Mutating a nanobody against a MerR family regulator

The target is a MerR family transcriptional regulator from Actinomycetes.

Target sequence: MPSATLNSDIDVRVKGEGGRVRIGEVARLSGLSVRQVRYYTDTGLLAADRLPNGYRDYAAGSAGRARRIHALFAVGLRLSDVRRLTPCIARDSTAMCPSARRALERQVEDLQRRIDRLKEAQEVILDRLEAR

Starting nanobody, numbered sequentially along the chain: QVQLVESGGGLVQSGDSLRLSCTASGRTSEIYEIGWYRQAPGKRRELVADITNTGITYYADSVKGRFTISRDNTKDTVYLQMNSLKPEDTAVYYCNAMLQGGVIQYWGKGTQVTVSS

A model of the two together, with the target as the first chain:
């Protein structure tokens, strides 16, 4: 009874059980802290099943999703922005979806405006220091 | 910007209790979670307990049943009640605040807890 019996039972998602991991392993594989992974879970960005003993059980690929979520926050997107990208984040693909690309492009523009304002402020101060 | 000030550390005997306080000030509305870490000499800093802005708590296995984290919403203050202290609980205890998004964190300067046998 080699792979054939497992193929159909595995299809019935015996079924997701082979890829399930605990929060500590998600954190280890993603390079994030348990606190960060728990935050993503509690805010609904990262899916998990709650086991009868109260622990969380994560699908295979959850570490990759957690890293993608973290990267969006690290560049300054807000929780509301990241929530809108959840379907895009859930994919196990390296390709950037169009909605994520648009959100990042807007963030770049906003960051550039802030840089320009900070540079203007810096120049004003430097001019005053030189005039003395 | 968030400032964290710890208090309540000291020297106690094995079996004693201590209560640590961490008061947050500044722009505290974005804080998602406040927690306590500790670092013993020669060891890495480790998470002891934390509490979310909705009151959900976490404890390291080494302190479950002995330590209790709680918060006073009116003062932006989080407490760590430490009962049945053991010499292995000796460490500098640091308060940490993690903001929404899970990226930005702030640290207190720490308070020493020493448990003699």
């Amino acid at each position: 009874m080699p792979s054939a019996t497992l193929n159909s039972d595995i299809d019935v998602r015996v079924k997701g059980e082979g890829g399930r991991v605990r929060i500590g392993e998600v954190a280890r594989l993603s390079g994030l802290s348990v606190r960060q992974v728990r935050y993503y879970t509690d805010t609904g960005l990262l899916a998990a099943d709650r086991l009868p003993n109260g622990y969380r059980d994560y699908a295979a690929g959850s570490a990759g999703r957690a890293r993608r979520i973290h990267a969006l926050f690290a560049v300054g997107l807000r929780l509301s922005d990241v929530r809108r990208l959840t379907p895009c984040i859930a994919r196990d693909s390296t390709a950037m979806c169009p909605s994520a690309r648009r959100a990042l492009e807007r963030q770049v523009e906003d960051l550039q405006r802030r840089i320009d304002r900070l540079k203007e402020a810096q120049e004003v101060i430097l001019d005053r220091l030189e005039a003395r | 910007q968030v400032q964290l000030v710890e208090s309540g550390g000291g020297l106690v005997q094995s079996g004693d209790s201590l209560r640590l306080s961490c008061t947050a000030s500044g722009r505290t509305s974005e804080i998602y979670e406040i927690g306590w870490y500790r670092q013993a000499p020669g060891k890495r800093r480790e998470l002891v307990a934390d509490i979310t802005n909705t009151g959900i708590t976490y404890y390291a296995d080494s302190v479950k049943g002995r330590f209790t984290i709680s918060r006073d919403n009116t003062k932006d203050t989080v407490y760590l009640q430490m009962n049945s202290l053991k010499p292995e609980d000796t460490a500098v205890y640091y308060c940490n605040a993690m903001l929404q998004g899970g990226v930005i964190q702030y640290w207190g300067k720490g308070t020493q807890v020493t448990v003699s046998s």

All structures and binding effects described here are computed predictions, not measurements.

What does V103→A do to the starting design, the first template? In the nanobody's CDR3, V103 rests against target F73 and A74.

Result: The variant is predicted to bind worse, and its placement on the target is uncertain. Alanine is probably too short to cover this hydrophobic patch, and V103 stays.

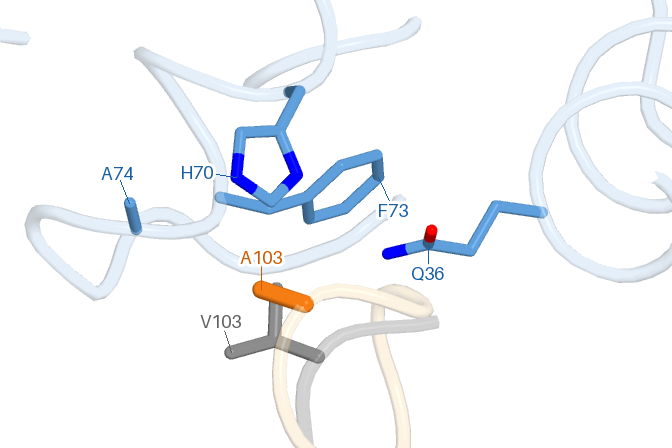
V103→A beside target Q36, H70, F73 and A74, with the old side chain in gray, the new one in orange and target residues in blue. Here and below, any dashes link polar atoms that lie close in one sampled model; some don't hold up in repeat predictions, and the text doesn't count them.

Nanobody Y32, in CDR1, lies against target Y39 and hydrogen-bonds to target D42. What follows from Y32→F?

Result: The predicted effect is negative, with no reliable model of the complex. Phenylalanine keeps the ring but lacks the hydroxyl, which suggests that the bond to D42 is useful. Y32 is kept.

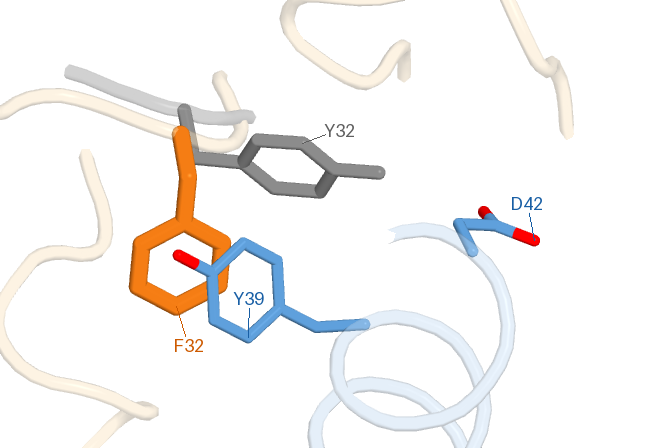
Y32→F with target Y39 and D42.

How does G102→D + V103→T fare? In CDR3, G102 makes a backbone hydrogen bond with target Q36, while V103 covers target F73 and A74.

Result: The pair underperforms in silico, has no clear binding position and is dropped. Aspartate may strain a turn that suits glycine, or threonine may be too polar for the hydrophobic patch, but the two effects cannot be separated.

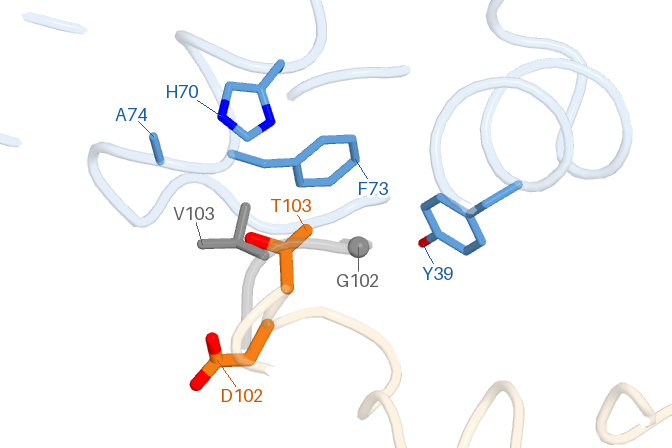
G102→D + V103→T laid onto the template's pose, with target Y39, H70, F73 and A74.

In CDR3, M98 leans on target R35. What happens with M98→L?

Result: This is a predicted loss, and the new contacts cannot be assigned reliably. Both residues are hydrophobic, but flexible, unbranched methionine may fit better along the arginine side chain. The template keeps M98.

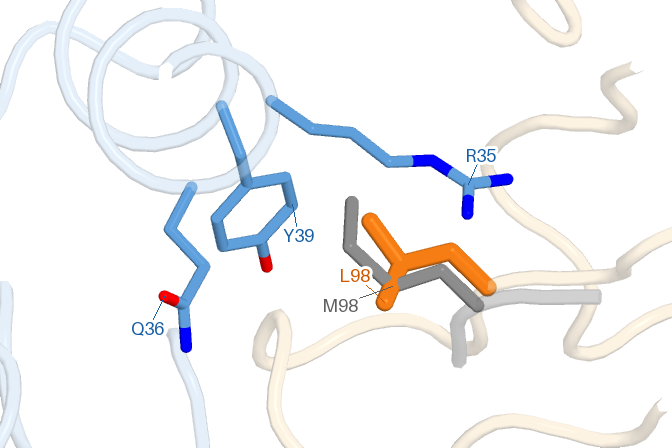
M98→L with target R35, Q36 and Y39.

What is the effect of D50→E + G102→S? D50, in CDR2, forms salt bridges with target R35 and R38, and G102 has its backbone bond with target Q36.

Result: The combination is computed to be unfavorable and yields no trustworthy pose, so it is discarded. Glutamate preserves the charge but may reach too far, while serine may restrict the CDR3 backbone. Either could be responsible.

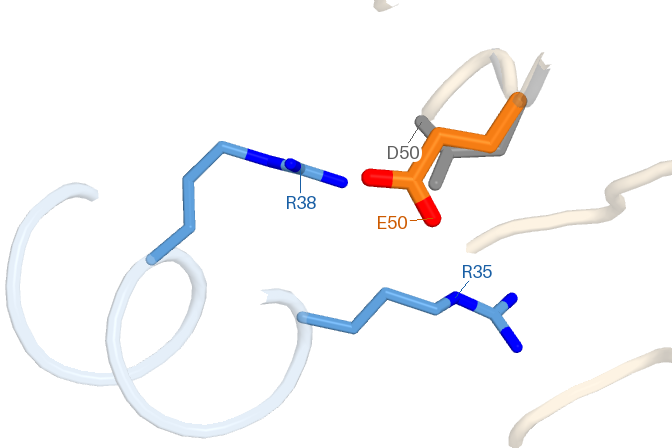
D50→E laid onto the template's pose, with target R35 and R38.

Y58, in CDR2, sits against target R38. How does Y58→K compare?

Result: Predicted binding is about the same, and the template keeps Y58. Lysine still lies along R38 despite their like charges, and nanobody Q105 gains a hydrogen bond to target R35. These contacts may offset any repulsion, and the ring itself seems dispensable.

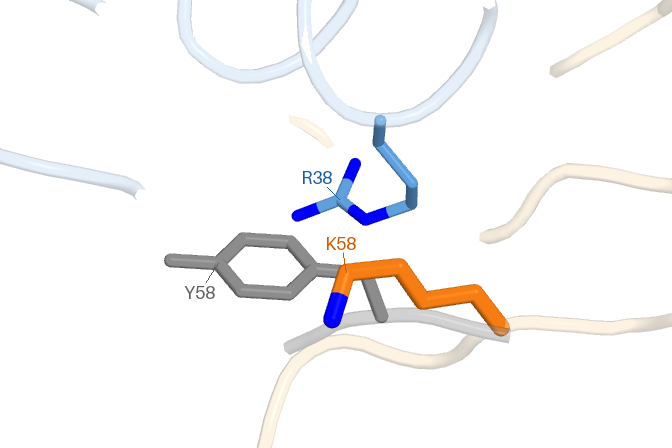
Y58→K with target R38.

What does G35→D do? Nanobody G35, in CDR1, only grazes target R35.

Result: The variant is predicted to bind worse and cannot be placed with confidence, so G35 stays. An acid near an arginine looks attractive, but there may be no room for it among the nanobody side chains already surrounding target R35.

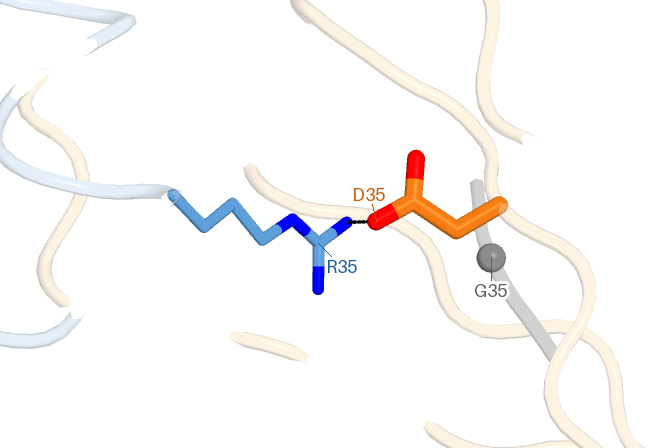
Nanobody G35→D with target R35.

I56, in CDR2, has no consistent contact with the target. What comes of I56→R?

Result: The mutation is computed to be favorable, and this variant becomes the template. The new arginine forms a salt bridge with target D42, although it also approaches the target's own positively charged R50 and R56. A polar side chain probably suits this charged surface better than isoleucine does, with the salt bridge one possible contribution.

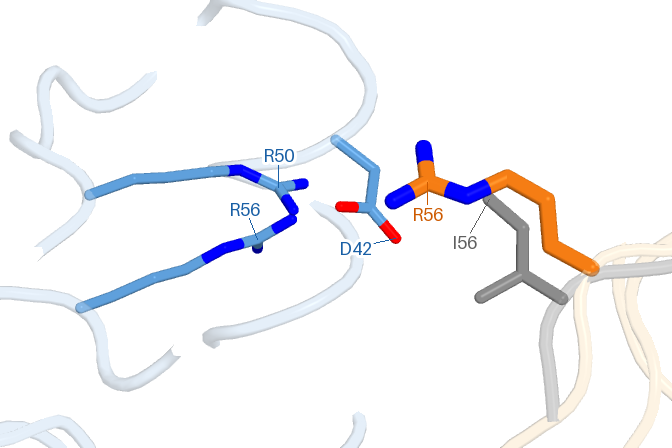
Nanobody I56→R with target D42, R50 and R56.

How does the new template respond to Q105→F? Q105, in CDR3, makes only faint contact with target R35.

Result: The variant outperforms the template in silico and replaces it, carrying R56 and F105 forward. The phenylalanine settles against target R35 and Q36. Its broad ring likely covers the nonpolar parts of those side chains, adding packing where glutamine offered little.

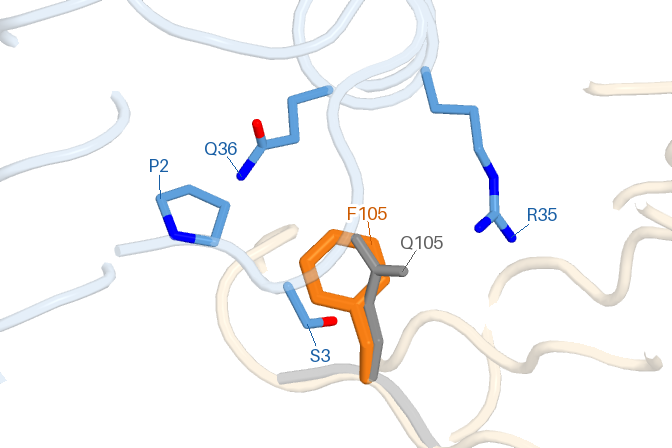
Q105→F with target P2, S3, R35 and Q36, the old nanobody laid onto the new pose.

What about E33→D + Q100→P? In the current template, E33 of CDR1 meets target R35 through packing, a salt bridge and a backbone hydrogen bond, while Q100 of CDR3 just brushes target Y39 and L79.

Result: The pair gives a predicted gain, and both mutations enter the template. D33 lies against R35 and forms salt bridges with it and target R38, while P100 rests on Y39. Elsewhere, nanobody Y32 recovers a hydrogen bond to target D42, and nanobody L47 and D50 gain packing against R35. The shorter acid may seat the arginines more snugly, and proline may stiffen the loop, but neither mutation can be credited alone.

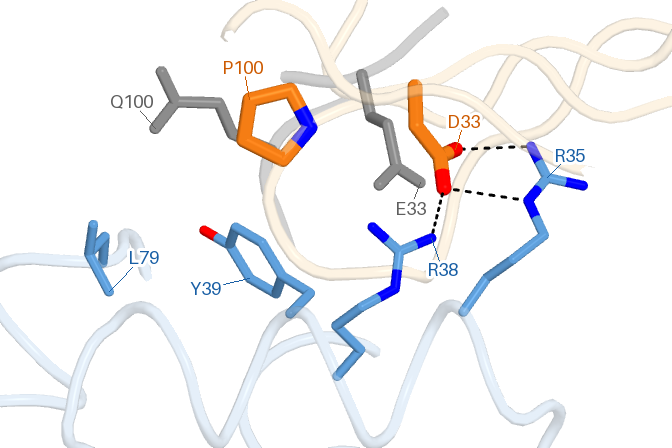
E33→D + Q100→P with target R35, R38, Y39 and L79.

Nanobody Y32 contacts target Y39 and D42, while nanobody D50 lies against target R35 and forms a salt bridge with target R38. What does Y32→R + D50→N do?

Result: The predicted loss is large, and no dependable pose emerges. Removing an aromatic ring and neutralizing an acid plausibly weakens two parts of the interface at once, although each mutation's share is unknown. Neither is kept.

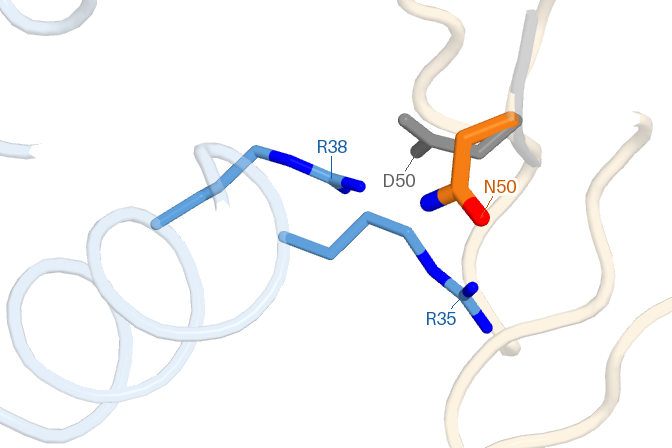
D50→N laid onto the template's pose, with target R35 and R38.

How does D33→E + P100→H turn out? Nanobody D33 packs against target R35 and pairs with the charges of R35 and R38, and P100 sits on target Y39.

Result: The predicted effect is negative, so the template stands. E33 retains the salt bridges but not the packing, and H100 hardly reaches Y39. The nanobody also loses the Y32 bond to target D42, along with D50's packing and N96's backbone hydrogen bond at target R35. Close fit therefore seems to matter beyond charge pairing, whichever mutation disturbs it.

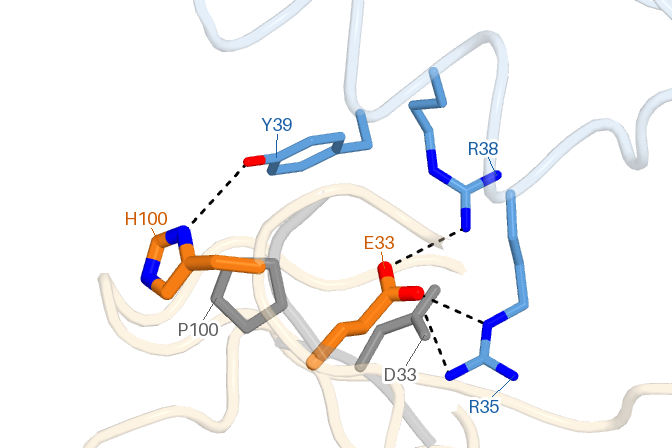
D33→E + P100→H with target R35, R38 and Y39.

T52, in CDR2, lightly touches target R38. What is the effect of T52→Y?

Result: The variant underperforms in silico and is set aside. Y52 does pack against R38, and nanobody D50 gains a salt bridge with target R35. However, the nanobody's Y32 loses its bond to target D42, its M98 and P100 lose packing on target Q36 and Y39 respectively, and its R56 nears the like-charged target R50. The bulky ring may make its own contact by pushing others out of place.

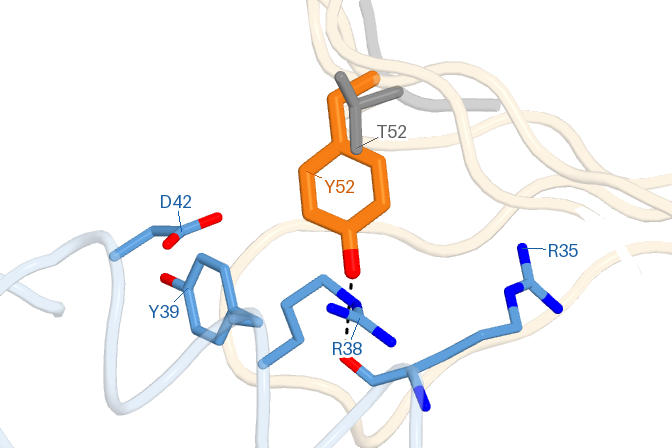
T52→Y with target R35, R38, Y39 and D42.

What happens with R56→H? Nanobody R56 currently forms a salt bridge with target D42.

Result: Computed binding is essentially unchanged, and the template retains R56. Histidine only skims target R38 and D42. Nanobody T52 now packs against R38, while nanobody Y58 trades R38 for target V34. The salt bridge thus appears replaceable, perhaps because another polar residue suffices or because the rearranged contacts compensate.

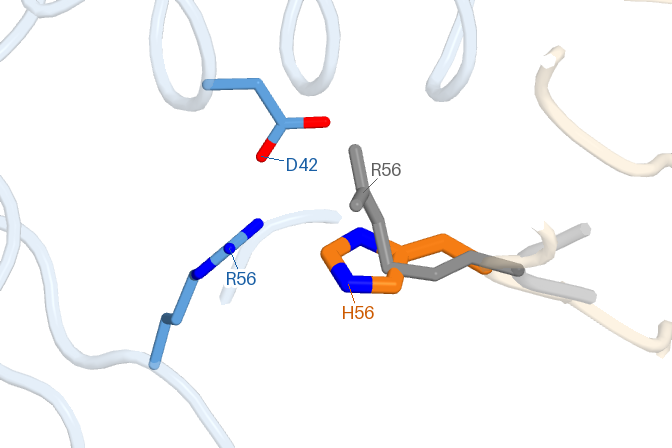
Nanobody R56→H with target D42 and R56.

In CDR1, Y32 rests on target Y39 and hydrogen-bonds to target D42, while G35 scarcely meets target R35. How does Y32→H + G35→P fare?

Result: The variant is predicted to bind far worse and is not adopted. Its pose shifts. H32 still lies on Y39 but lacks the D42 bond, and although nanobody P35 and F105 gain packing against target R35, nanobody Y37, L47 and D50 all lose theirs. Proline may distort the pocket around that arginine, though the histidine could also contribute.

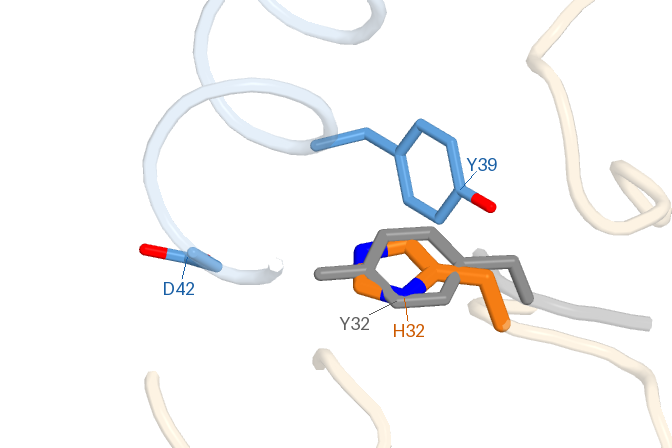
Y32→H with target Y39 and D42.

What follows from D50→Y + G102→Y? Nanobody D50 contacts target R35 and forms a salt bridge with target R38, and G102 makes its backbone bond with target Q36.

Result: The pair is computed to be strongly unfavorable, leaving the binding position unresolved and the template unchanged. Tyrosine removes the negative charge at 50 and adds bulk at both sites, so lost charge pairing, crowding or both may be the cause.

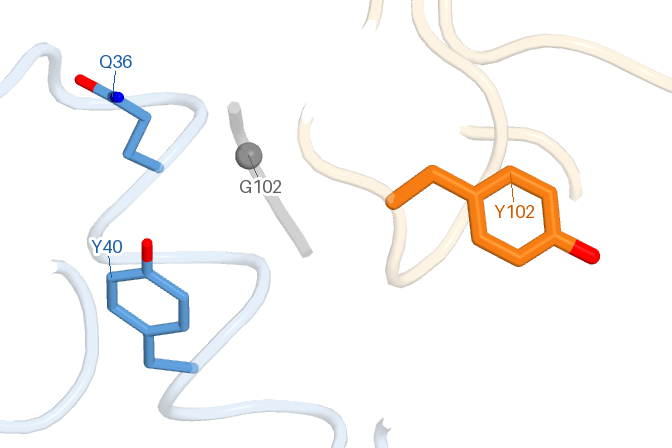
G102→Y laid onto the template's pose, with target Q36 and Y40.

The best design overall carries E33→D + I56→R + Q100→P + Q105→F. It is predicted to bind far better than the starting nanobody, and its interface is modelled with moderate confidence.

Final sequence: QVQLVESGGGLVQSGDSLRLSCTASGRTSEIYDIGWYRQAPGKRRELVADITNTGRTYYADSVKGRFTISRDNTKDTVYLQMNSLKPEDTAVYYCNAMLPGGVIFYWGKGTQVTVSS

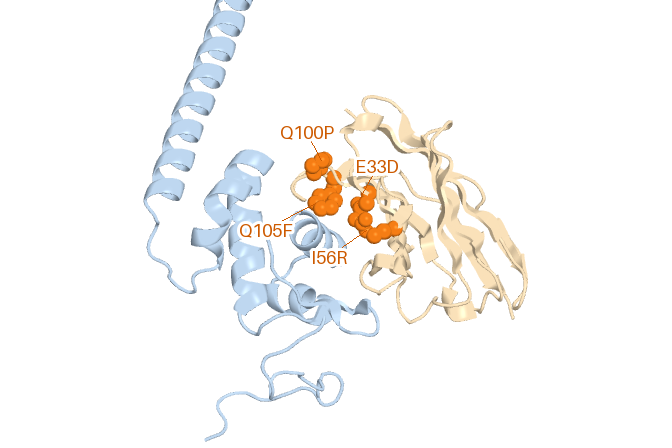
The whole final complex, with the target in pale blue, the nanobody in pale orange and side chains that differ from the start as orange spheres.

Against this target, the predictions favor a binder that surrounds the helical residues R35 and R38 with short acids and close packing. Nanobody D33 and D50 supply the charge, Y37, L47 and a flexible M98 enclose R35, and Y37 and N96 hydrogen-bond to it. Tyrosine is favored at nanobody position 32, with its ring on target Y39 and its hydroxyl available to target D42.

In CDR3, the favored arrangement has P100 on target Y39, G101 and G102 making backbone bonds with the same helix, hydrophobic V103 on target F73 and A74, and aromatic F105 against target Q36. Nanobody positions 56 and 58 look more tolerant, accepting arginine or histidine at 56 and tyrosine or lysine at 58.

The predictions argue against an acid at nanobody position 35, a bulky ring at 52, leucine at 98 and a smaller side chain at 103. Every variant that replaces D50 or G102 is also a predicted loss, although each carries a second mutation. New contacts appear to help most when they leave the fit around target R35 and Y39 largely intact.